Researcher: A glutamine on a helix of our target, dynein light chain from Plagiorchiida, sits where CDR1 and CDR3 of the starting nanobody meet.

The target sequence is: MPAPVLQKTDMSQDLTKEATKRIQELMDQLKDPQRVGLQLKQEFDKVHGRAWHCVVGRDFHSFISYEKGTFLDVACGDYNFILFKSGSA

The starting nanobody is: QVQLQESGGGLVQAGGSLRVSCAASGRISSDSAVAWFRQAPGKEREFLAAMLGDDLAYYGDSVRGRFTISRDYAKNSVDLQLDGLRPEDTAVYYCAAASNWENFEEPEGYAYWGQGTQVTVSS

Structure prediction before any mutation:
């Protein structure tokens, strides 16, 4: 698996490390980006509180309002993963 | 204390490729950032790419798609593959290291610097 590429984030260093490592691990394990995105969102909801969202795809543009310090855009393999928290529950 | 030594610079024709390496002596943690910058004559130092921690890459906008950063664990180095070189890429290429990712796109975020390696691209 090639190294993930950070595209954009406002997360802390610790949260960025956690999220990117987990994306890489799940991609290696599941090899299915749809399943990875779902599981990543579910794990972050459980560990970091609701509500997290994950968008995964190859070729898209996004414009997202998100909670400060929760946005990540990272490429892993052929896919881009956007992870963020929005909407205080 | 970390000492950094760049290698792999040289003269290459336009369209060619070079690989520059940044070898570290001393301990670099998974919280560190190692980056490549370059400085052309009469210009400011320009951020190219960074290796954040063990294996997270980040690229500056101007070199995205042409340069590739990677870690070589056997050599304890962070390498930058330079493809599709143009005369405008002629510069001294510098390796830098920091103990965290704060301001990793800015030269001021880095405490340790190599002496640089010259890359010259002829037309």
């Amino acid at each position: 698996m090639p190294a993930p590429v950070l595209q954009k984030t406002d997360m802390s260093q610790d949260l960025t490390k956690e999220a990117t490592k987990r994306i890489q691990e799940l991609m290696d394990q599941l090899k299915d980006p749809q399943r990875v995105g779902l599981q990543l969102k579910q794990e972050f909801d459980k560990v970091h509180g609701r509500a997290w969202h994950c968008v995964v795809g190859r070729d898209f543009h996004s414009f997202i309002s998100y909670e400060k310090g929760t946005f990540l855009d990272v490429a892993c393999g052929d896919y881009n993963f956007i992870l963020f928290k929005s909407g205080s529950a | 204390q970390v000492q950094l030594q760049e290698s792999g610079g040289g003269l290459v024709q336009a369209g060619g490729s070079l690989r520059v390496s940044c070898a570290a002596s001393g301990r670099i943690s998974s919280d560190s950032a190692v980056a490549w910058f370059r400085q052309a004559p009469g210009k400011e130092r320009e951020f190219l790419a960074a290796m954040l921690g063990d294996d997270l890459a980040y690229y500056g906008d101007s070199v995205r798609g042409r340069f590739t950063i990677s870690r070589d664990y056997a050599k304890n180095s962070v390498d930058l593959q330079l493809d599709g070189l143009r005369p405008e890429d002629t510069a001294v290429y510098y390796c830098a290291a920091a103990s965290n990712w704060e301001n990793f796109e800015e030269p001021e975020g880095y405490a340790y610097w190599g002496q640089g390696t010259q890359v010259t691209v002829s037309s």

Modeller: The structures and binding outcomes we discuss are computed predictions, not measurements. Numbering runs sequentially along each chain, without an antibody scheme, and every mutation is in the nanobody.

Researcher: What does Trp101→Lys do? This CDR3 tryptophan lies against target Gln13, Thr16 and Lys17, with a backbone hydrogen bond to Gln13.

Modeller: Predicted binding is far weaker than for the starting design, and no reliable pose emerges. Lysine probably cannot cover the helix as the broad ring does, and it brings positive charge near target Lys17.

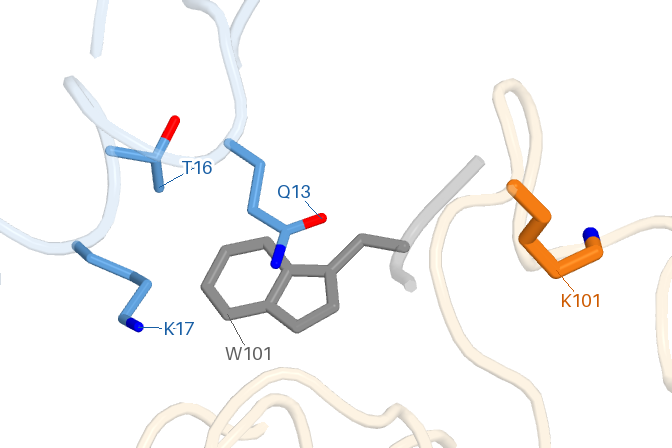
Trp101→Lys is overlaid on the earlier pose beside target Gln13, Thr16 and Lys17, with the old side chain gray, the new one orange and target residues blue. These views use one predicted model apiece and draw its polar contacts as dashes; a bond that most other predictions lack is treated as absent in the text.

Researcher: What about Asp55→Asn/Ala57→Phe/Glu106→Ser? In CDR2, Asp55 grazes target Ala3, Pro4 and Gln24, while Ala57 bonds backbone to backbone with target Pro4 and Leu6. Glu106 in CDR3 has no lasting contact.

Modeller: The variant comes out about level in the prediction, so the start remains the running best. Asn55 hydrogen-bonds to target Gln24, Phe57 keeps the backbone bonds and rests on target Ala3, and Ser106 stays free. Opposing effects could be cancelling.

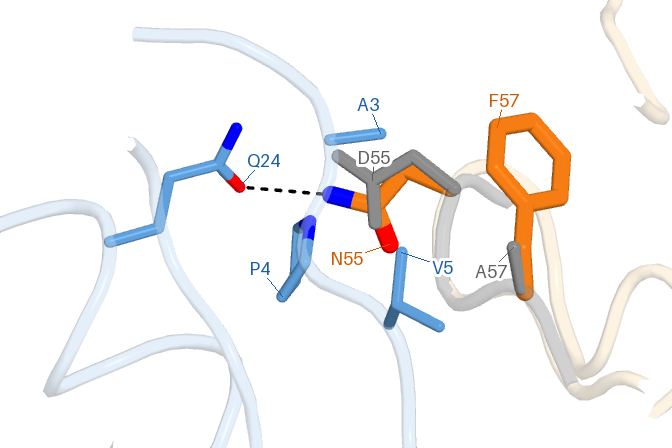
Ala57→Phe and Asp55→Asn are shown with target Ala3, Pro4, Val5 and Gln24.

Researcher: And Ala57→Phe alone, at that backbone pairing?

Modeller: It is predicted to impair binding. The pairing survives and the ring meets target Ala3, so the contacts do not explain the loss.

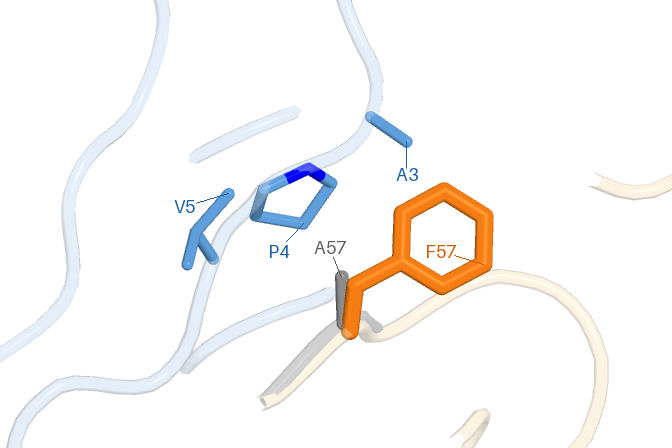
Ala57→Phe is shown with target Ala3, Pro4 and Val5.

Researcher: Leu56 in CDR2 nestles against target Pro4, Leu6 and Thr20. How does Leu56→Asn fare?

Modeller: It is strongly disfavored by the calculation, with no dependable pose. The likely problem is a polar amide giving up water to sit on a largely nonpolar patch.

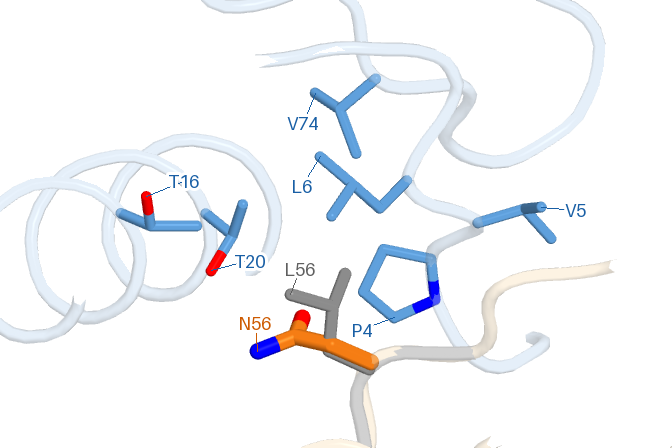
Leu56→Asn is overlaid on the earlier pose near target Pro4, Leu6 and Thr20.

Researcher: Consider Ser30→Thr/Asp31→Asn/Tyr59→Gln. In CDR1, Ser30 brushes target Lys17, while Asp31 forms a salt bridge with that lysine, hydrogen-bonds to target Gln13 and lies near the target's like-charged Asp14. Tyr59 in CDR2 rests on target Val5.

Modeller: This falls far behind in the prediction, and its placement is uncertain. Losing the salt bridge or the aromatic packing could be responsible, but the effects cannot be separated.

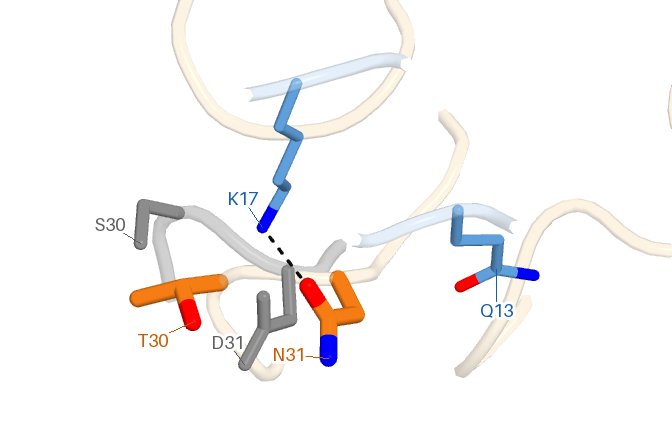
Asp31→Asn and Ser30→Thr are shown with target Gln13 and Lys17.

Researcher: What of Asp55→Asn by itself, where the aspartate only skims target Ala3, Pro4 and Gln24?

Modeller: It is predicted to improve binding and becomes the running best. Asn55 lies against target Ala3 and hydrogen-bonds to Gln24. A neutral amide can donate as well as accept hydrogen bonds and is easier to bury than a carboxylate, which may suit this uncharged spot.

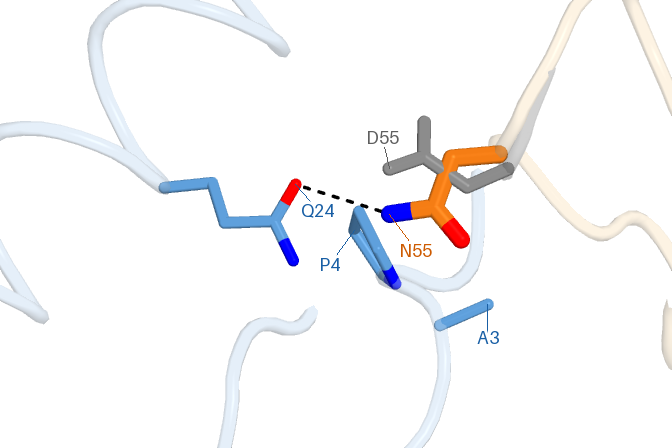
Asp55→Asn is shown with target Ala3, Pro4 and Gln24.

Researcher: On that background, what does Tyr59→Phe/Asn100→Tyr/Trp101→Phe do? Tyr59 contacts target Val5, Asn100 in CDR3 grazes target Gln13, and Trp101 covers the helix.

Modeller: Predicted binding is much weaker. Phe59 still meets target Val5, which binder Ala57 now also contacts, and Tyr100 leans on target Gln13. Phe101 keeps target Gln13 and Lys17 but loses Thr16 and the backbone bond. A hydrogen bond that binder Ser30 makes to target Lys17 in the running best also disappears. Reduced helix coverage plausibly contributes.

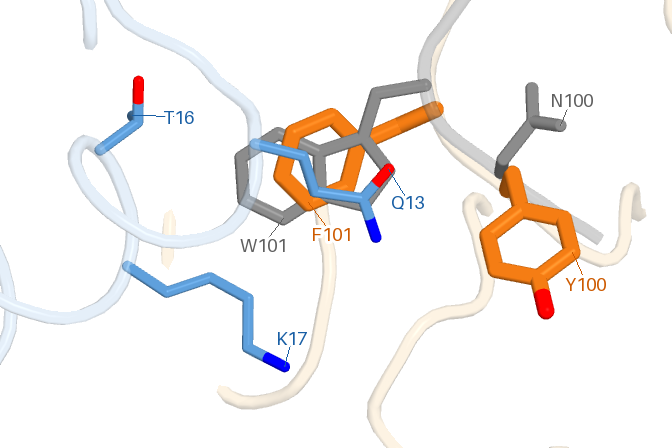
Trp101→Phe and Asn100→Tyr are shown with target Gln13, Thr16 and Lys17.

Researcher: And Asn55→Ala/Tyr58→Phe/Trp101→Tyr? Asn55 engages target Ala3 and Gln24, Tyr58 in CDR2 lies on target Leu6, and Trp101 sits on the helix.

Modeller: The calculation heavily disfavors it and settles on no clear pose. The missing amide, the missing hydroxyl at 58 and the smaller ring at 101 are all possible causes.

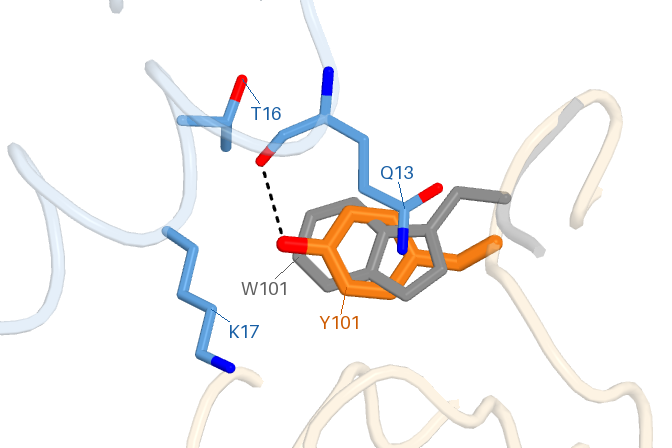
Trp101→Tyr is shown with target Gln13, Thr16 and Lys17.

Researcher: Ser99→Asn/Asn100→Thr/Glu106→Arg lies wholly in CDR3. Of the original residues, only Asn100 reaches the target, lightly, at Gln13. What happens?

Modeller: Predicted binding is essentially unchanged, and the mutations are not kept. Thr100 still only skims target Gln13 and the others make no stable contact, which probably explains why even a charge reversal is tolerated.

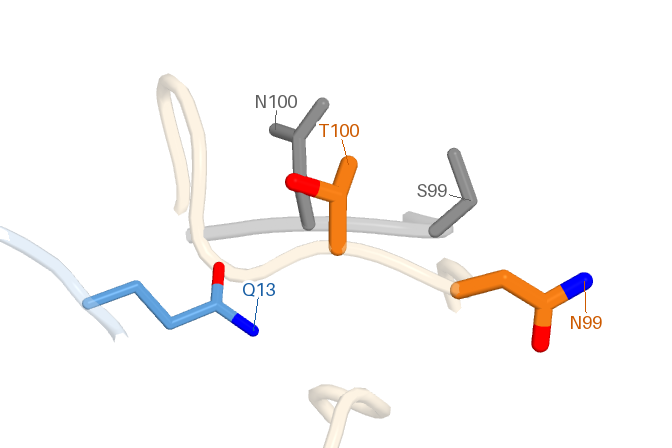
Asn100→Thr and Ser99→Asn are shown with target Gln13.

Researcher: How does Ala57→Phe behave with Asn55 in place? The alanine still pairs with the backbone of target Pro4 and Leu6.

Modeller: It comes out far behind in the prediction. Phe57 keeps the pairing and reaches target Ala3, while binder Asn55 loses its contact there. The two side chains may compete for that surface.

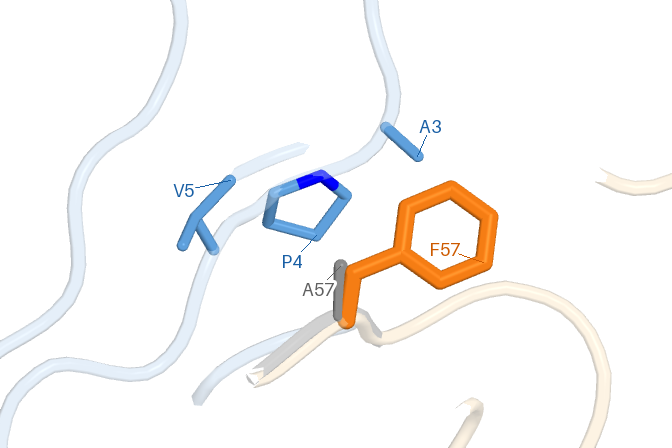
Ala57→Phe is shown beside target Ala3, Pro4 and Val5.

Researcher: What about Asp31→Leu/Tyr58→Trp/Trp101→Glu? Asp31 bonds to target Gln13 and Lys17, Tyr58 contacts target Leu6, and Trp101 spans the helix face.

Modeller: It is predicted to impair binding severely, leaving no trustworthy pose. It removes a salt bridge, adds bulk beside the strand and swaps a large ring for a charge, any of which might hurt.

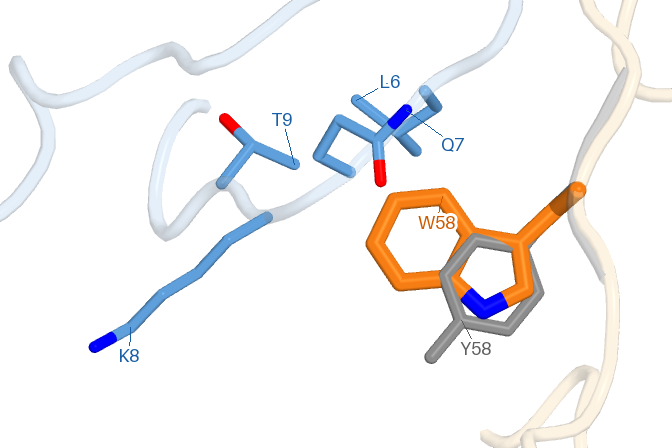
Tyr58→Trp is overlaid on the earlier pose near target Leu6, Gln7, Lys8 and Thr9.

Researcher: Take Ala57→Tyr/Tyr58→Asn/Phe104→Pro. Ala57 makes the backbone pairing, Tyr58 rests on target Leu6, and Phe104 in CDR3 brushes that same leucine.

Modeller: Predicted binding is weaker. Tyr57 keeps the pairing and meets target Ala3, which binder Asn55 again gives up. Asn58 hydrogen-bonds to the backbone of target Leu6, and Pro104 has no lasting contact. The new bond perhaps fails to repay the lost nonpolar packing.

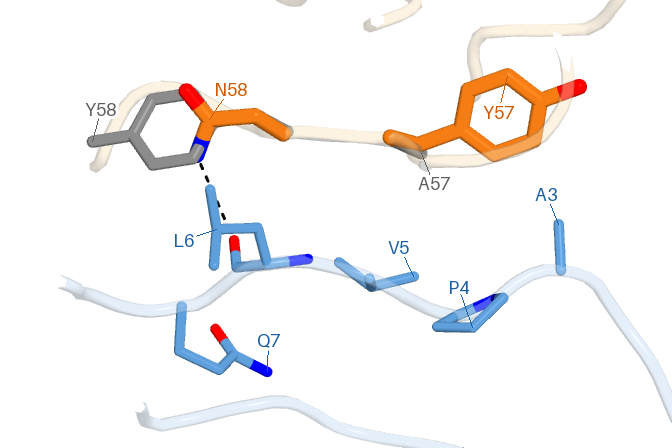
Ala57→Tyr and Tyr58→Asn are shown with target Ala3 through Gln7.

Researcher: What does Tyr59→Phe do alone, where the tyrosine lies on target Val5?

Modeller: It is disfavored by the calculation. Phe59 still lies on that valine, so the hydroxyl seems to matter in a way the contacts do not reveal.

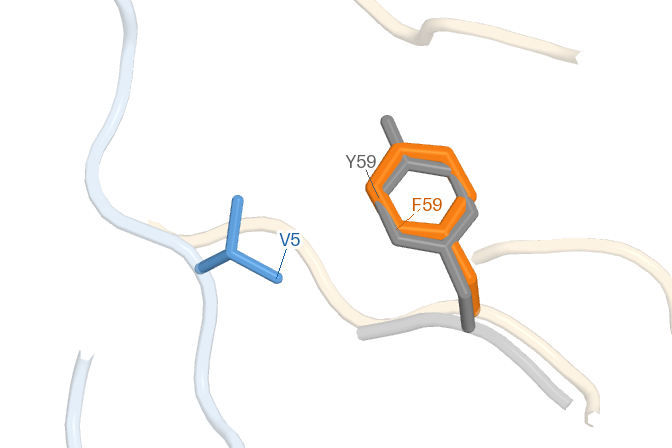
Tyr59→Phe is shown with target Val5.

Researcher: And Ala57→Tyr/Tyr58→Val/Trp101→Tyr? The original residues supply the backbone pairing, the contact with target Leu6 and the helix coverage, respectively.

Modeller: The prediction puts it far behind, without a convincing pose. Shrinking the side chains at 58 and 101 may loosen the hold on strand and helix together.

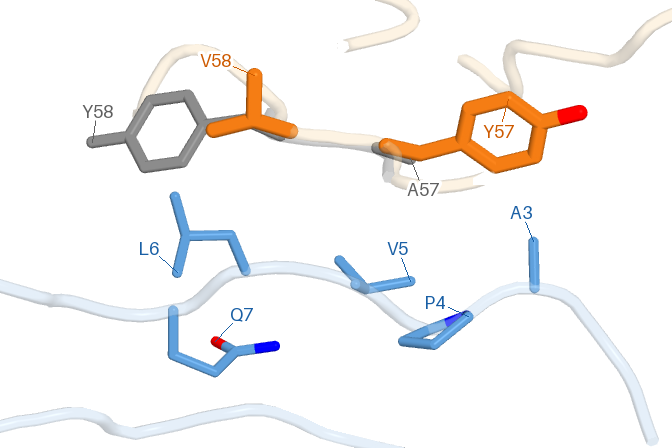
Ala57→Tyr and Tyr58→Val are shown with target Ala3 through Gln7.

Researcher: How about Ser30→Asp/Ala57→Tyr/Trp101→Thr? Ser30 hydrogen-bonds to target Lys17, Ala57 pairs with target Pro4 and Leu6, and Trp101 covers target Gln13, Thr16 and Lys17.

Modeller: Predicted binding is far weaker, and the nanobody cannot be placed reliably. Threonine is probably too small to replace tryptophan, though the other mutations may contribute.

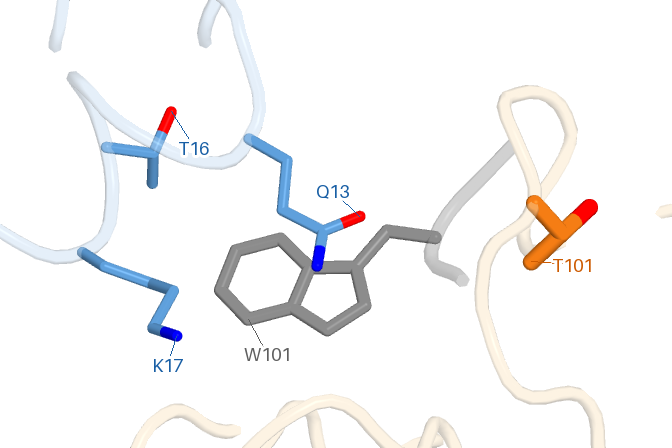
Trp101→Thr is overlaid on the earlier pose near target Gln13, Thr16 and Lys17.

Researcher: What about Ala57→Phe/Asn103→Gly/Glu105→Lys? Ala57 has its backbone pairing, while Asn103 and Glu105 in CDR3 make no stable target contact.

Modeller: It is favored by the calculation and becomes the running best. Phe57 again keeps the pairing and takes over target Ala3 from binder Asn55, while Gly103 and Lys105 gain no lasting contact. Since Ala57→Phe alone is disfavored, the gain appears to depend on one or both CDR3 mutations. Loop shape or charge could be involved, but the contacts offer no explanation.

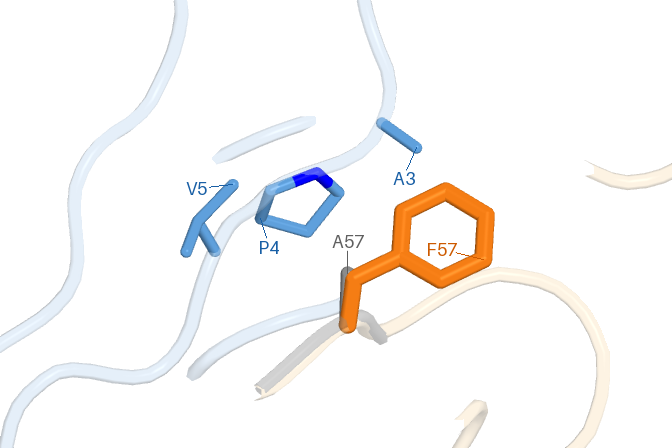
Ala57→Phe is shown near target Ala3, Pro4 and Val5.

Researcher: Binder Leu56 now sits against target Pro4, Val5, Leu6 and Thr20. What does Leu56→Val do?

Modeller: It is predicted to impair binding, so leucine stays. Val56 only skims target Pro4, Leu6 and Thr20. Although nonpolar, it seems too short to fill the space.

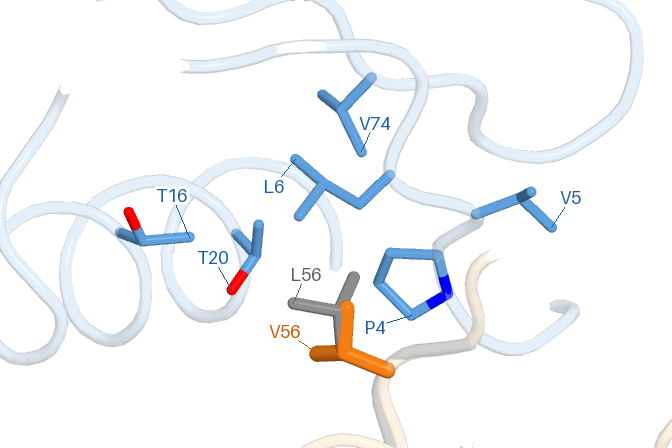
Leu56→Val is shown with target Pro4, Val5, Leu6 and Thr20.

Researcher: Which design is best overall?

Modeller: The one carrying Asp55→Asn/Ala57→Phe/Asn103→Gly/Glu105→Lys. Its predicted binding is far stronger than that of the start, and its interface is modelled with confidence.

Its sequence is: QVQLQESGGGLVQAGGSLRVSCAASGRISSDSAVAWFRQAPGKEREFLAAMLGDNLFYYGDSVRGRFTISRDYAKNSVDLQLDGLRPEDTAVYYCAAASNWEGFKEPEGYAYWGQGTQVTVSS

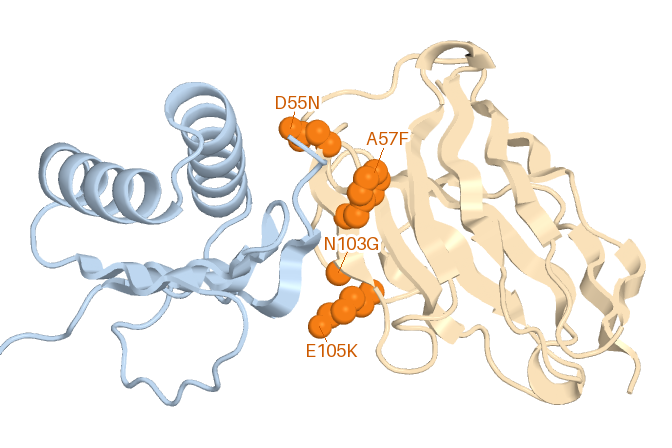
The whole final complex is shown with the target pale blue, the binder pale orange and side chains that differ from the start as orange spheres.

Researcher: So what does this target want from a binder?

Modeller: The predictions favor holding its N-terminal strand and the neighboring helix together. On the strand side, they favor backbone pairing through binder position 57, leucine at 56 over a shorter or polar residue, and a neutral amide at 55 facing target Gln24. Tyrosine is preferred to phenylalanine at 59, over target Val5. Binder Tyr58 covers target Leu6 and framework Arg64 bonds to target Gln7, though neither is tested alone.

On the helix, they favor the broad ring of binder Trp101, since every variant replacing it falls far behind, although only lysine is tried in isolation. Binder Ser30 and Asp31 offer target Lys17 a hydrogen bond and a negative charge, but they too change only in combinations.

The predictions argue against trimming the nonpolar contacts or adding a ring at 57 by itself. Phenylalanine there comes out ahead only alongside Gly103 and Lys105, with Asn55 already in place.